Mutating a minibinder against a HEAT repeat protein from Micromonospora

Target, a Micromonospora HEAT repeat protein or possibly one domain of it: MMWTACLVMAKHGGDSDLPALLAGWDWLDRRTEDRCGYDDLAEGIARIGGPAAQTAVPRLRRAWFSPHTFERAAYLRAVTALDPGNTDSLLTEGLWDCESDVRQFAAEHVPLDDSTRKQLSYLRDDPMETPEVRATAAARLS

Starting design, a minibinder of 73 residues: MEEIRLPSAEELRKMSLEELIAAGDEMYHYAREAIAQGINVDEYFLRLYSVVGELGIDKEEFEDKLFEKVERR

Co-folded model of the target and the binder:
Amino acid sequence: MMWTACLVMAKHGGDSDLPALLAGWDWLDRRTEDRCGYDDLAEGIARIGGPAAQTAVPRLRRAWFSPHTFERAAYLRAVTALDPGNTDSLLTEGLWDCESDVRQFAAEHVPLDDSTRKQLSYLRDDPMETPEVRATAAARLS
Amino acid sequence: MEEIRLPSAEELRKMSLEELIAAGDEMYHYAREAIAQGINVDEYFLRLYSVVGELGIDKEEFEDKLFEKVERR
């Protein structure tokens, strides 16, 4: 179980709690074992927002590219909220992700061009894809 | 940083809902600074929530009222 205090702050906290949330993130990074709770911290930091929260963007990007983290959709949502001008490649990559929550968020937010429309068409028409992702892809292409 | 005295579980069990919310508010502001400095404060939160549960107080109702108070401060 992750820090009860950190989880409560991530859900309810404000700007004054950002130093504690970032310290909680860095504490998780120093662990050599089970690293759960990053998704809750990511969501809280992104909800609060602002310049202090934006300092978490490198941490969020590292978590996105780490093979040992779960709940990748939380990191993508957080980076998109905190650094929206620099997420096009992550969103495009997210269309191919193994997690349906990531594919759904990416399908909803990816910039449309010839390449991303092609991938969205593939998602829309894939019978192995979840109904939610198919519906999101169809909506984007309509 | 200066450590604050937090009520024991026995003391917390004797408190009204309003008193528990006040104790939670004090604990939250201490925890904000403590966590930023790497101090583990989970025992304080676990003690408070354990007592809240023992008294039959709904956790979400408690948190709603707690954060209403925390935000006014």
């Amino acid at each position: 179980m992750m820090w009860t205090a950190c989880l409560v702050m991530a859900k309810h906290g404000g700007d004054s709690d950002l130093p504690a949330l970032l310290a909680g993130w860095d504490w998780l990074d120093r662990r050599t074992e089970d690293r759960c709770g990053y998704d809750d911290l990511a969501e809280g930091i992104a909800r609060i927002g602002g310049p202090a929260a934006q300092t978490a963007v490198p941490r969020l990007r590292r978590a996105w590219f780490s093979p040992h983290t779960f709940e990748r959709a939380a990191y993508l949502r957080a980076v998109t909220a905190l650094d929206p001008g620099n997420t096009d490649s992550l969103l495009t990559e997210g269309l191919w992700d193994c997690e349906s929550d990531v594919r759904q968020f990416a399908a909803e937010h990816v910039p449309l061009d010839d390449s991303t429309r092609k991938q969205l068409s593939y998602l829309r028409d894939d019978p192995m894809e979840t109904p939610e992702v198919r519906a999101t892809a169809a909506a984007r292409l309509s | 940083m200066e450590e604050i005295r937090l009520p024991s579980a026995e003391e917390l069990r004797k408190m009204s809902l309003e008193e528990l919310i006040a104790a939670g508010d004090e604990m939250y502001h201490y925890a904000r600074e403590a966590i930023a400095q790497g101090i583990n404060v989970d025992e304080y939160f676990l003690r408070l929530y354990s007592v809240v549960g023992e008294l039959g107080i709904d956790k979400e109702e408690f948190e709603d009222k707690l954060f209403e108070k925390v935000e006014r401060r």

The site comprised a helical stretch of the target from Thr4 to His12, a second from Ser16 to Gly24, and the loop residues Trp3 and Gly13. All structures and outcomes described here were computed, and none was tested by experiment.

In the starting design, the binder's second helix presented Tyr28 and Arg32 to target Asp17, Ile35 to a largely nonpolar patch around Met9, and Ala36 to Pro19. Binder loop residues Asp42 and Phe45 lay against the start of the target chain, while Tyr49 and Phe67 both met target Val8. Each round mutated the best design so far and was judged against it.

Round 1. Asp42Ala + Tyr49Glu scored below the starting design, which was retained. The variant could not be placed reliably on the target. Loop residue Asp42 had hydrogen-bonded to the backbone of target Thr4 and Ala5, which an alanine side chain cannot do, and Tyr49 in the third helix had covered Val8, an unlikely partner for a charged glutamate. Either change could have been responsible.

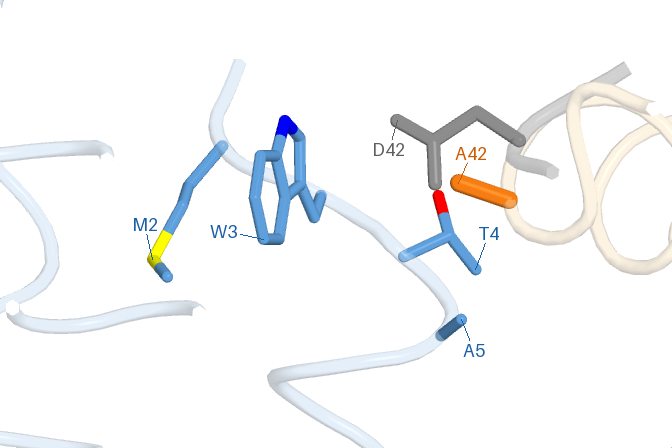
Asp42Ala near target Trp3, Thr4 and Ala5, with the variant superimposed on the earlier pose; in the close-ups, the old side chain is gray, the new one orange and target residues blue. Only one of the repeated predictions is pictured each time, with dashes for its possible hydrogen bonds; the text follows the consensus of the predictions, so the two can differ.

Round 2. Ala36Thr was predicted to bind better and became the best design so far. In the second helix, alanine had touched only target Pro19, whereas threonine reached Ala20 as well. Binder Ile35 lost its contact with Ala5, but the small, branched threonine probably compensated by fitting this surface more fully.

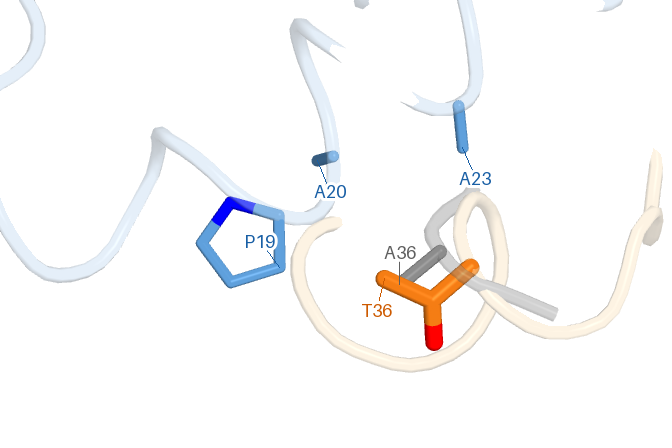
Ala36Thr beside target Pro19, Ala20 and Ala23.

Round 3. Tyr28Trp + Ala31Trp scored far below the best design so far, and its binding position was uncertain. Tyr28 had rested on target Met9 and hydrogen-bonded to Asp17, while Ala31 had only grazed Met9. Two indole rings on the same face of the second helix may have crowded the interface, and the tyrosine hydroxyl was gone too. The effects could not be separated.

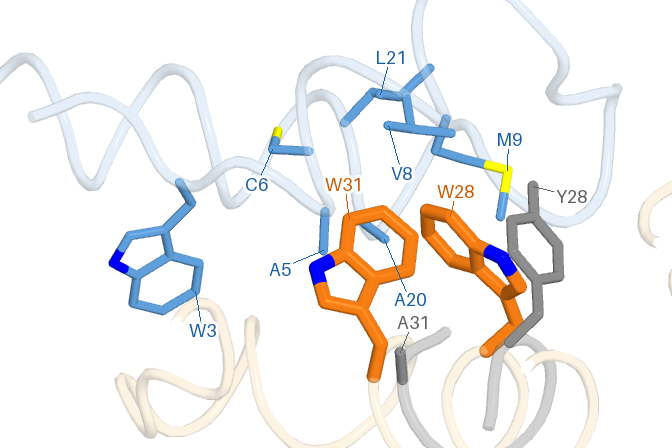
Tyr28Trp + Ala31Trp among target residues including Trp3, Val8, Met9 and Ala20.

Round 4. With Arg32Met + Glu63Met, predicted binding was much worse, and no dependable complex emerged. In the best design so far, Arg32 lay against target Ser16 and formed a salt bridge with Asp17, while Glu63 in the fourth helix touched and hydrogen-bonded to His12. Methionine offers length but no charge and little hydrogen bonding, so two polar links were at stake together.

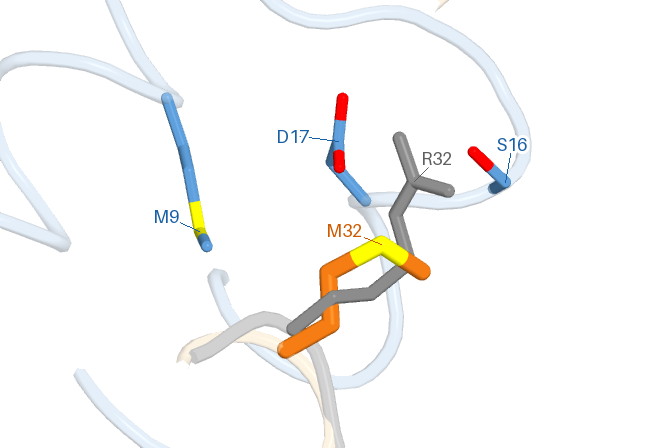
Arg32Met with target Met9, Ser16 and Asp17.

Round 5. Arg32Met alone also scored far below the best design so far, again without a trustworthy pose. This mutation was therefore sufficient for a large loss even with Glu63 intact. The likely cause was that target Asp17 no longer had a positive partner.

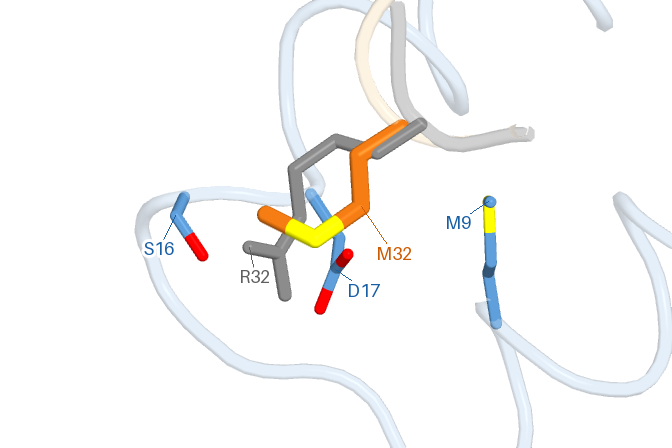
The single mutation Arg32Met near target Ser16 and Asp17.

Round 6. Arg32Ile was predicted to bind much worse and had no well-defined position on the target. Isoleucine is shorter than arginine, branched and uncharged. The similar outcomes with two differently shaped hydrophobic residues suggested that polar Ser16 and acidic Asp17 called for arginine's charge and hydrogen bonds.

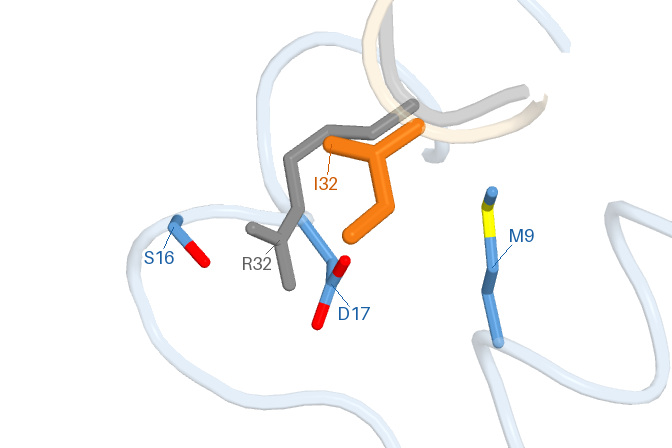
Arg32Ile facing target Ser16 and Asp17.

Round 7. Phe67Arg scored far below the best design so far, leaving the arrangement of the complex in doubt. From the fourth helix, the phenylalanine ring had lain against target Val8 and His12. Arginine replaced this nonpolar surface with a positive charge, which may have been costly to bury and unwelcome near target Lys11.

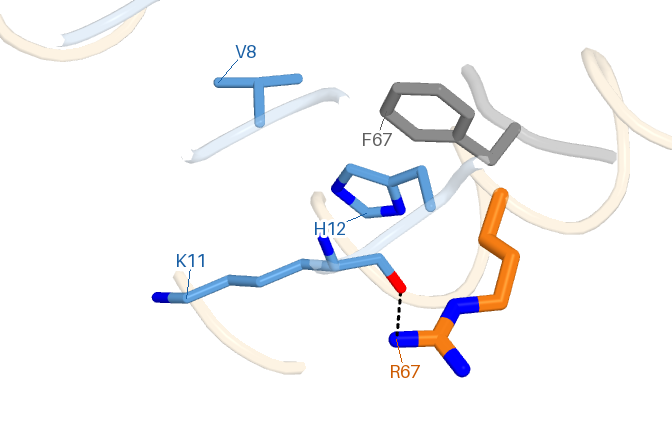
Phe67Arg near target Val8, Lys11 and His12.

Round 8. Predicted binding was worse with Phe45Asn. The loop phenylalanine had covered target Ala5 and Val8. Asparagine still touched Ala5 and added a hydrogen bond to Thr4, but no longer reached Val8. An exposed hydrogen bond must compete with water, and this one apparently did not repay the loss of the ring.

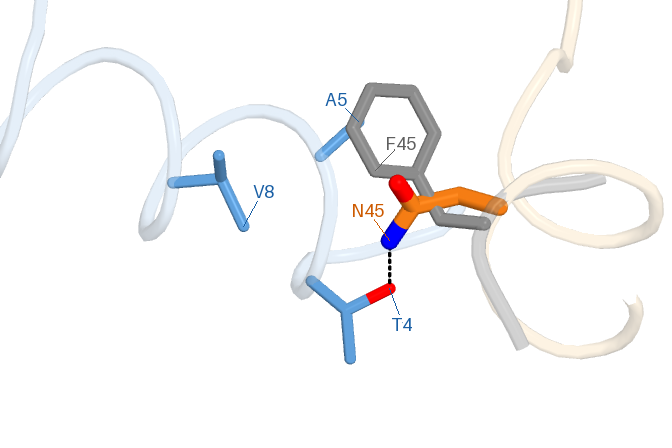
Phe45Asn with target Thr4, Ala5 and Val8.

Round 9. Glu63Leu scored below the best design so far. Leucine stayed in contact with target His12 but could not reproduce glutamate's hydrogen bond, and binder Phe45 also lost touch with Val8. The comparison suggested that a polar partner for the histidine was worth more at this position than nonpolar contact alone.

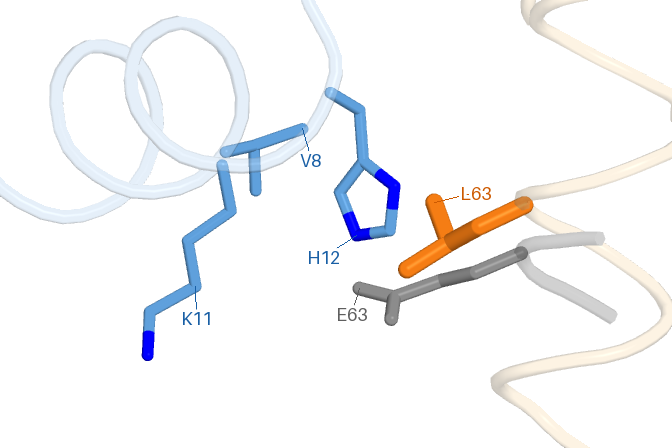
Glu63Leu beside target Val8, Lys11 and His12.

Round 10. Ile35Val + Asp42Glu scored about level with the best design so far and was not adopted. Ile35 had touched target Trp3, Cys6, Met9 and Ala20, of which the shorter valine kept only Ala20. The longer Glu42 kept aspartate's contacts with Trp3 and Thr4, reached Met1, and hydrogen-bonded to Thr4 and the backbone of Trp3 and Thr4, though no longer to Ala5. Binder Phe45 also gained Thr4. Gains in the loop may have offset losses in the helix, but neither mutation was tested alone.

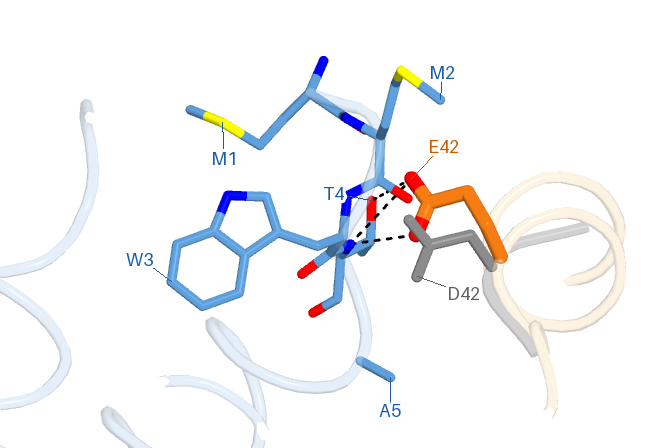
Asp42Glu alongside target Met1 through Ala5.

Round 11. Tyr28Asn was predicted to bind far worse, and the binder could not be located with confidence. Asparagine can form hydrogen bonds, but it is much shorter than tyrosine and has no ring to cover target Met9. Together with round 3, this suggested that the position needed tyrosine's particular shape, with a hydroxyl held out toward Asp17.

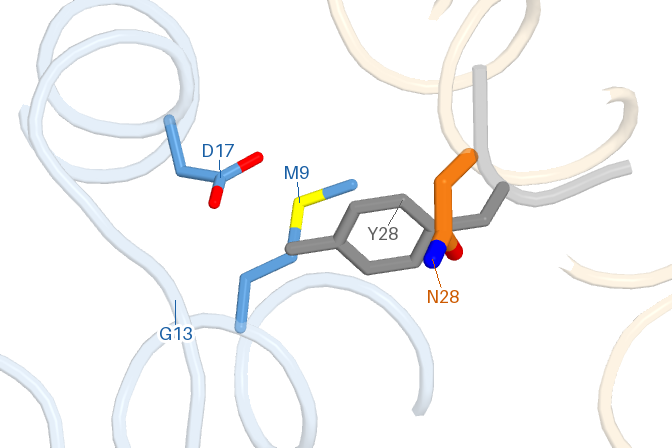
Tyr28Asn near target Met9, Gly13 and Asp17.

Round 12. Thr36Arg + Leu46Lys scored below the best design so far. Arg36 retained threonine's contacts with target Pro19 and Ala20. In the third helix, Leu46 had brushed Thr4, and lysine did little more, brushing Met1 too. Elsewhere, binder Ile35 regained Ala5 and binder Glu60 formed a salt bridge with Lys11, but Asp42 lost its hydrogen bond to the Ala5 backbone. These mixed changes did not clearly explain the decline or assign it to either mutation.

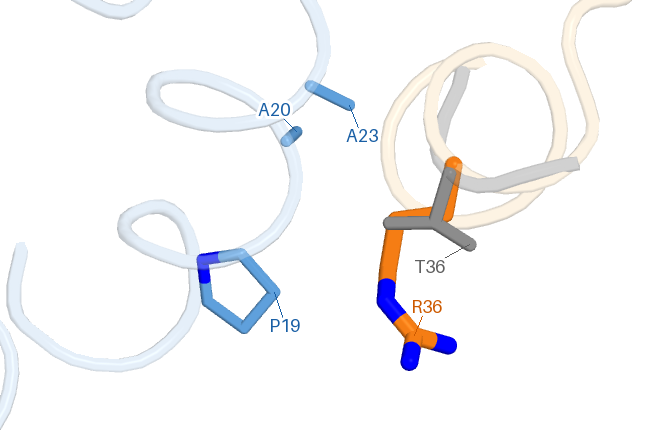
Thr36Arg over target Pro19, Ala20 and Ala23.

Round 13. Asn40Gln left predicted binding essentially unchanged and was not kept. The loop asparagine had no persistent contact with the target. Glutamine, one methylene longer, touched target Met1 and hydrogen-bonded to its backbone, while binder Phe45 lost Val8. Chain ends are often mobile, so a contact with Met1 may have been worth little.

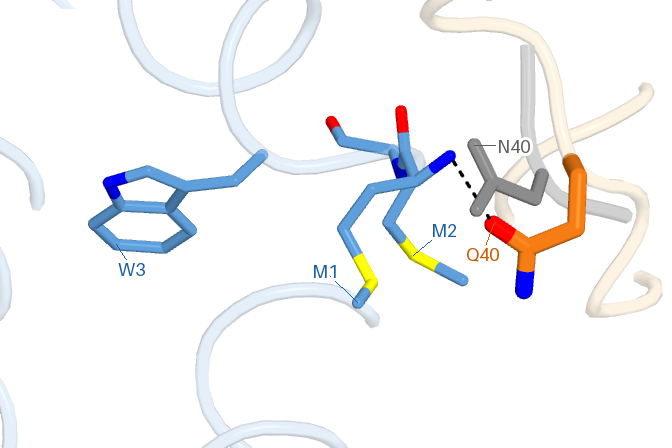
Asn40Gln near target Met1, Met2 and Trp3.

Round 14. Asp42Ser was predicted to bind worse. Aspartate had touched target Trp3 and Thr4 and hydrogen-bonded to the backbone of Thr4 and Ala5. Serine instead touched Met1 and hydrogen-bonded to its backbone, while binder Ile35 picked up Met2. These contacts at the chain's tip were probably a poor exchange for a hold around Trp3.

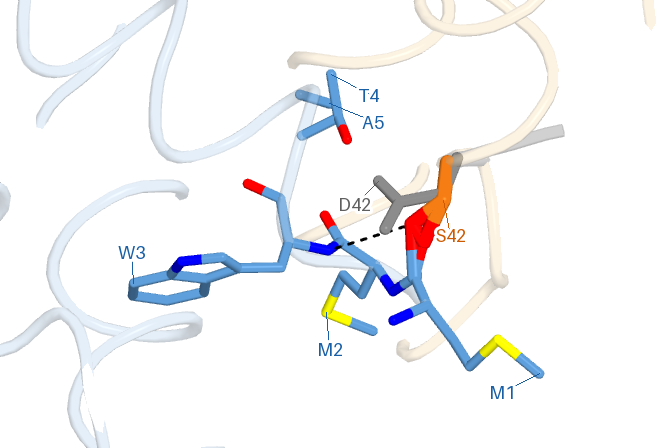
Asp42Ser alongside target Met1 through Ala5.

Round 15. Asp42Tyr + Phe67Met scored above the best design so far, and both mutations were carried forward. Tyr42 gave up the backbone hydrogen bonds and the Thr4 contact but lay against target Trp3. Met67 kept His12 and lost Val8. Around them, binder Tyr28 gained Val8, Val41 gained Trp3 and Phe45 gained Thr4. Aromatic contact with the tryptophan and closer packing by neighbouring residues may have outweighed the losses, although neither mutation could be credited individually. Aspartate's hydrogen bonds were evidently dispensable in this combination.

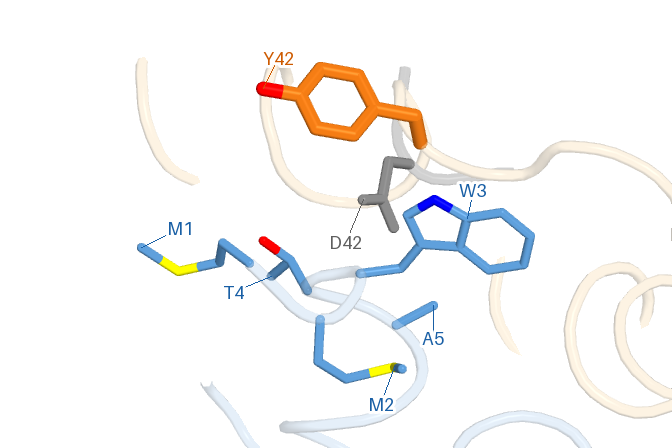
Asp42Tyr with target Trp3 and its neighbours from Met1 to Ala5.

Round 16. Thr36Lys scored far below the new best design and yielded no reliable pose. Threonine had fitted against target Pro19 and Ala20, neither of which offers a charged partner. A long, positive side chain was probably ill suited to this spot, consistent with the decline when arginine was introduced here alongside Leu46Lys.

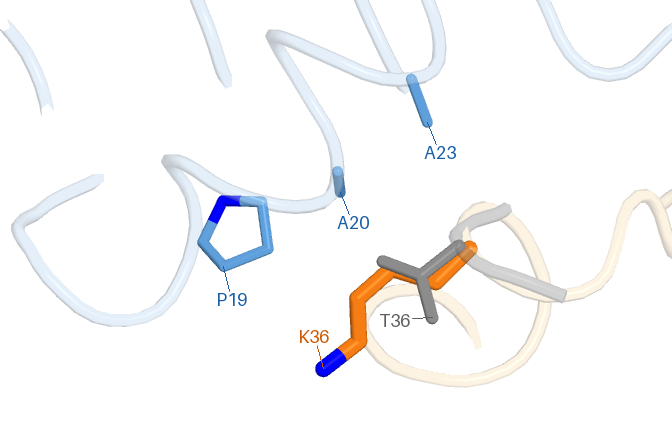
Thr36Lys near target Pro19, Ala20 and Ala23.

Round 17. Thr36Tyr was likewise predicted to bind much worse. The binder adopted a different pose, in which Tyr36 made no lasting contact with the target. Since tyrosine is uncharged, charge could not account for all the losses at this position. A simpler inference was that the space against target Pro19 and Ala20 favored a small residue.

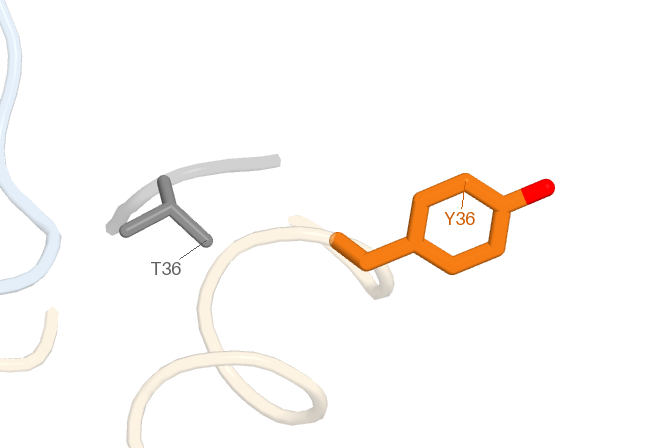
Thr36Tyr, with the earlier binder superimposed on the new pose and no target residue near enough to be drawn.

Round 18. Asp64Ser scored above the best design so far and was kept. Asp64, in the fourth helix, had only skimmed target His12, and serine made no sustained target contact, so the contacts did not explain the gain. Removing a negative charge next to binder Glu63 might have helped indirectly.

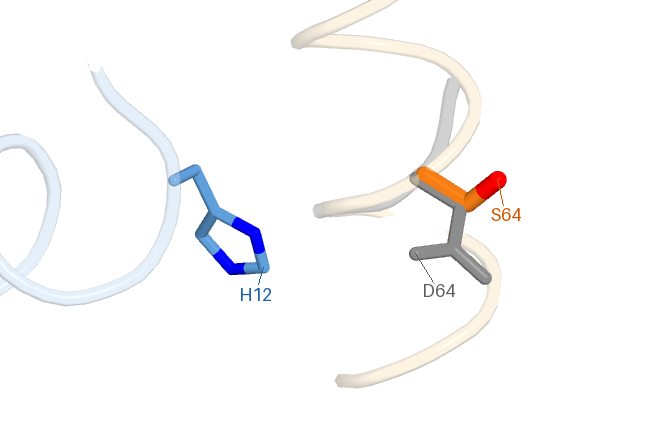
Asp64Ser near target His12.

The best design overall carried Ala36Thr + Asp42Tyr + Asp64Ser + Phe67Met. It scored far above the starting design, and its interface was predicted with confidence.

Final design: MEEIRLPSAEELRKMSLEELIAAGDEMYHYAREAITQGINVYEYFLRLYSVVGELGIDKEEFESKLMEKVERR

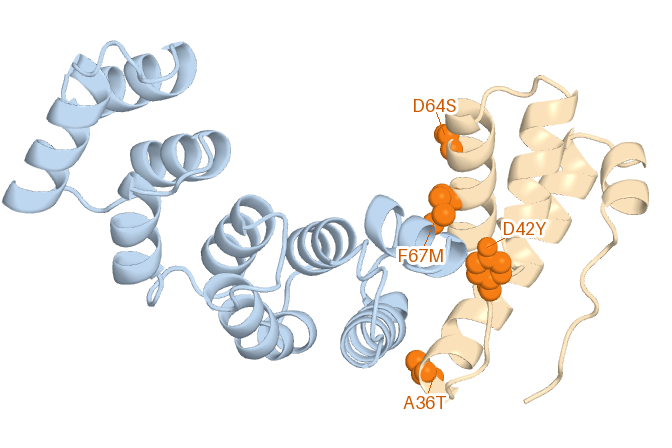
The whole final complex, with the target pale blue, the binder pale orange and the side chains that differ from the start as orange spheres.

Against this target, the predictions favored a largely nonpolar interface supported by specific polar contacts. Target Asp17 was best served by binder Arg32, which supplied a salt bridge, and Tyr28, which supplied a hydrogen bond while covering Val8 and Met9. Binder Ile35 spanned Trp3, Cys6, Met9 and Ala20, although valine was tolerated there together with Glu42. Position 36 favored compact threonine against Pro19 and Ala20.

Near the start of the target chain, the favored arrangement placed binder Val41 and Tyr42 against Trp3, with the rings of Phe45 and Tyr49 over Thr4 and Val8. At target His12, the predictions favored an uncharged, nonpolar residue at binder position 67 and glutamate at 63, which hydrogen-bonded to the histidine and, in the final design, formed a salt bridge with Lys11. Serine was preferred to aspartate at 64. The predictions argued against hydrophobic replacements for Arg32 or Glu63, small polar replacements for Tyr28 or Phe45, long or bulky residues at 36, arginine at 67, and trading established contacts for new ones at the target's N-terminal tip.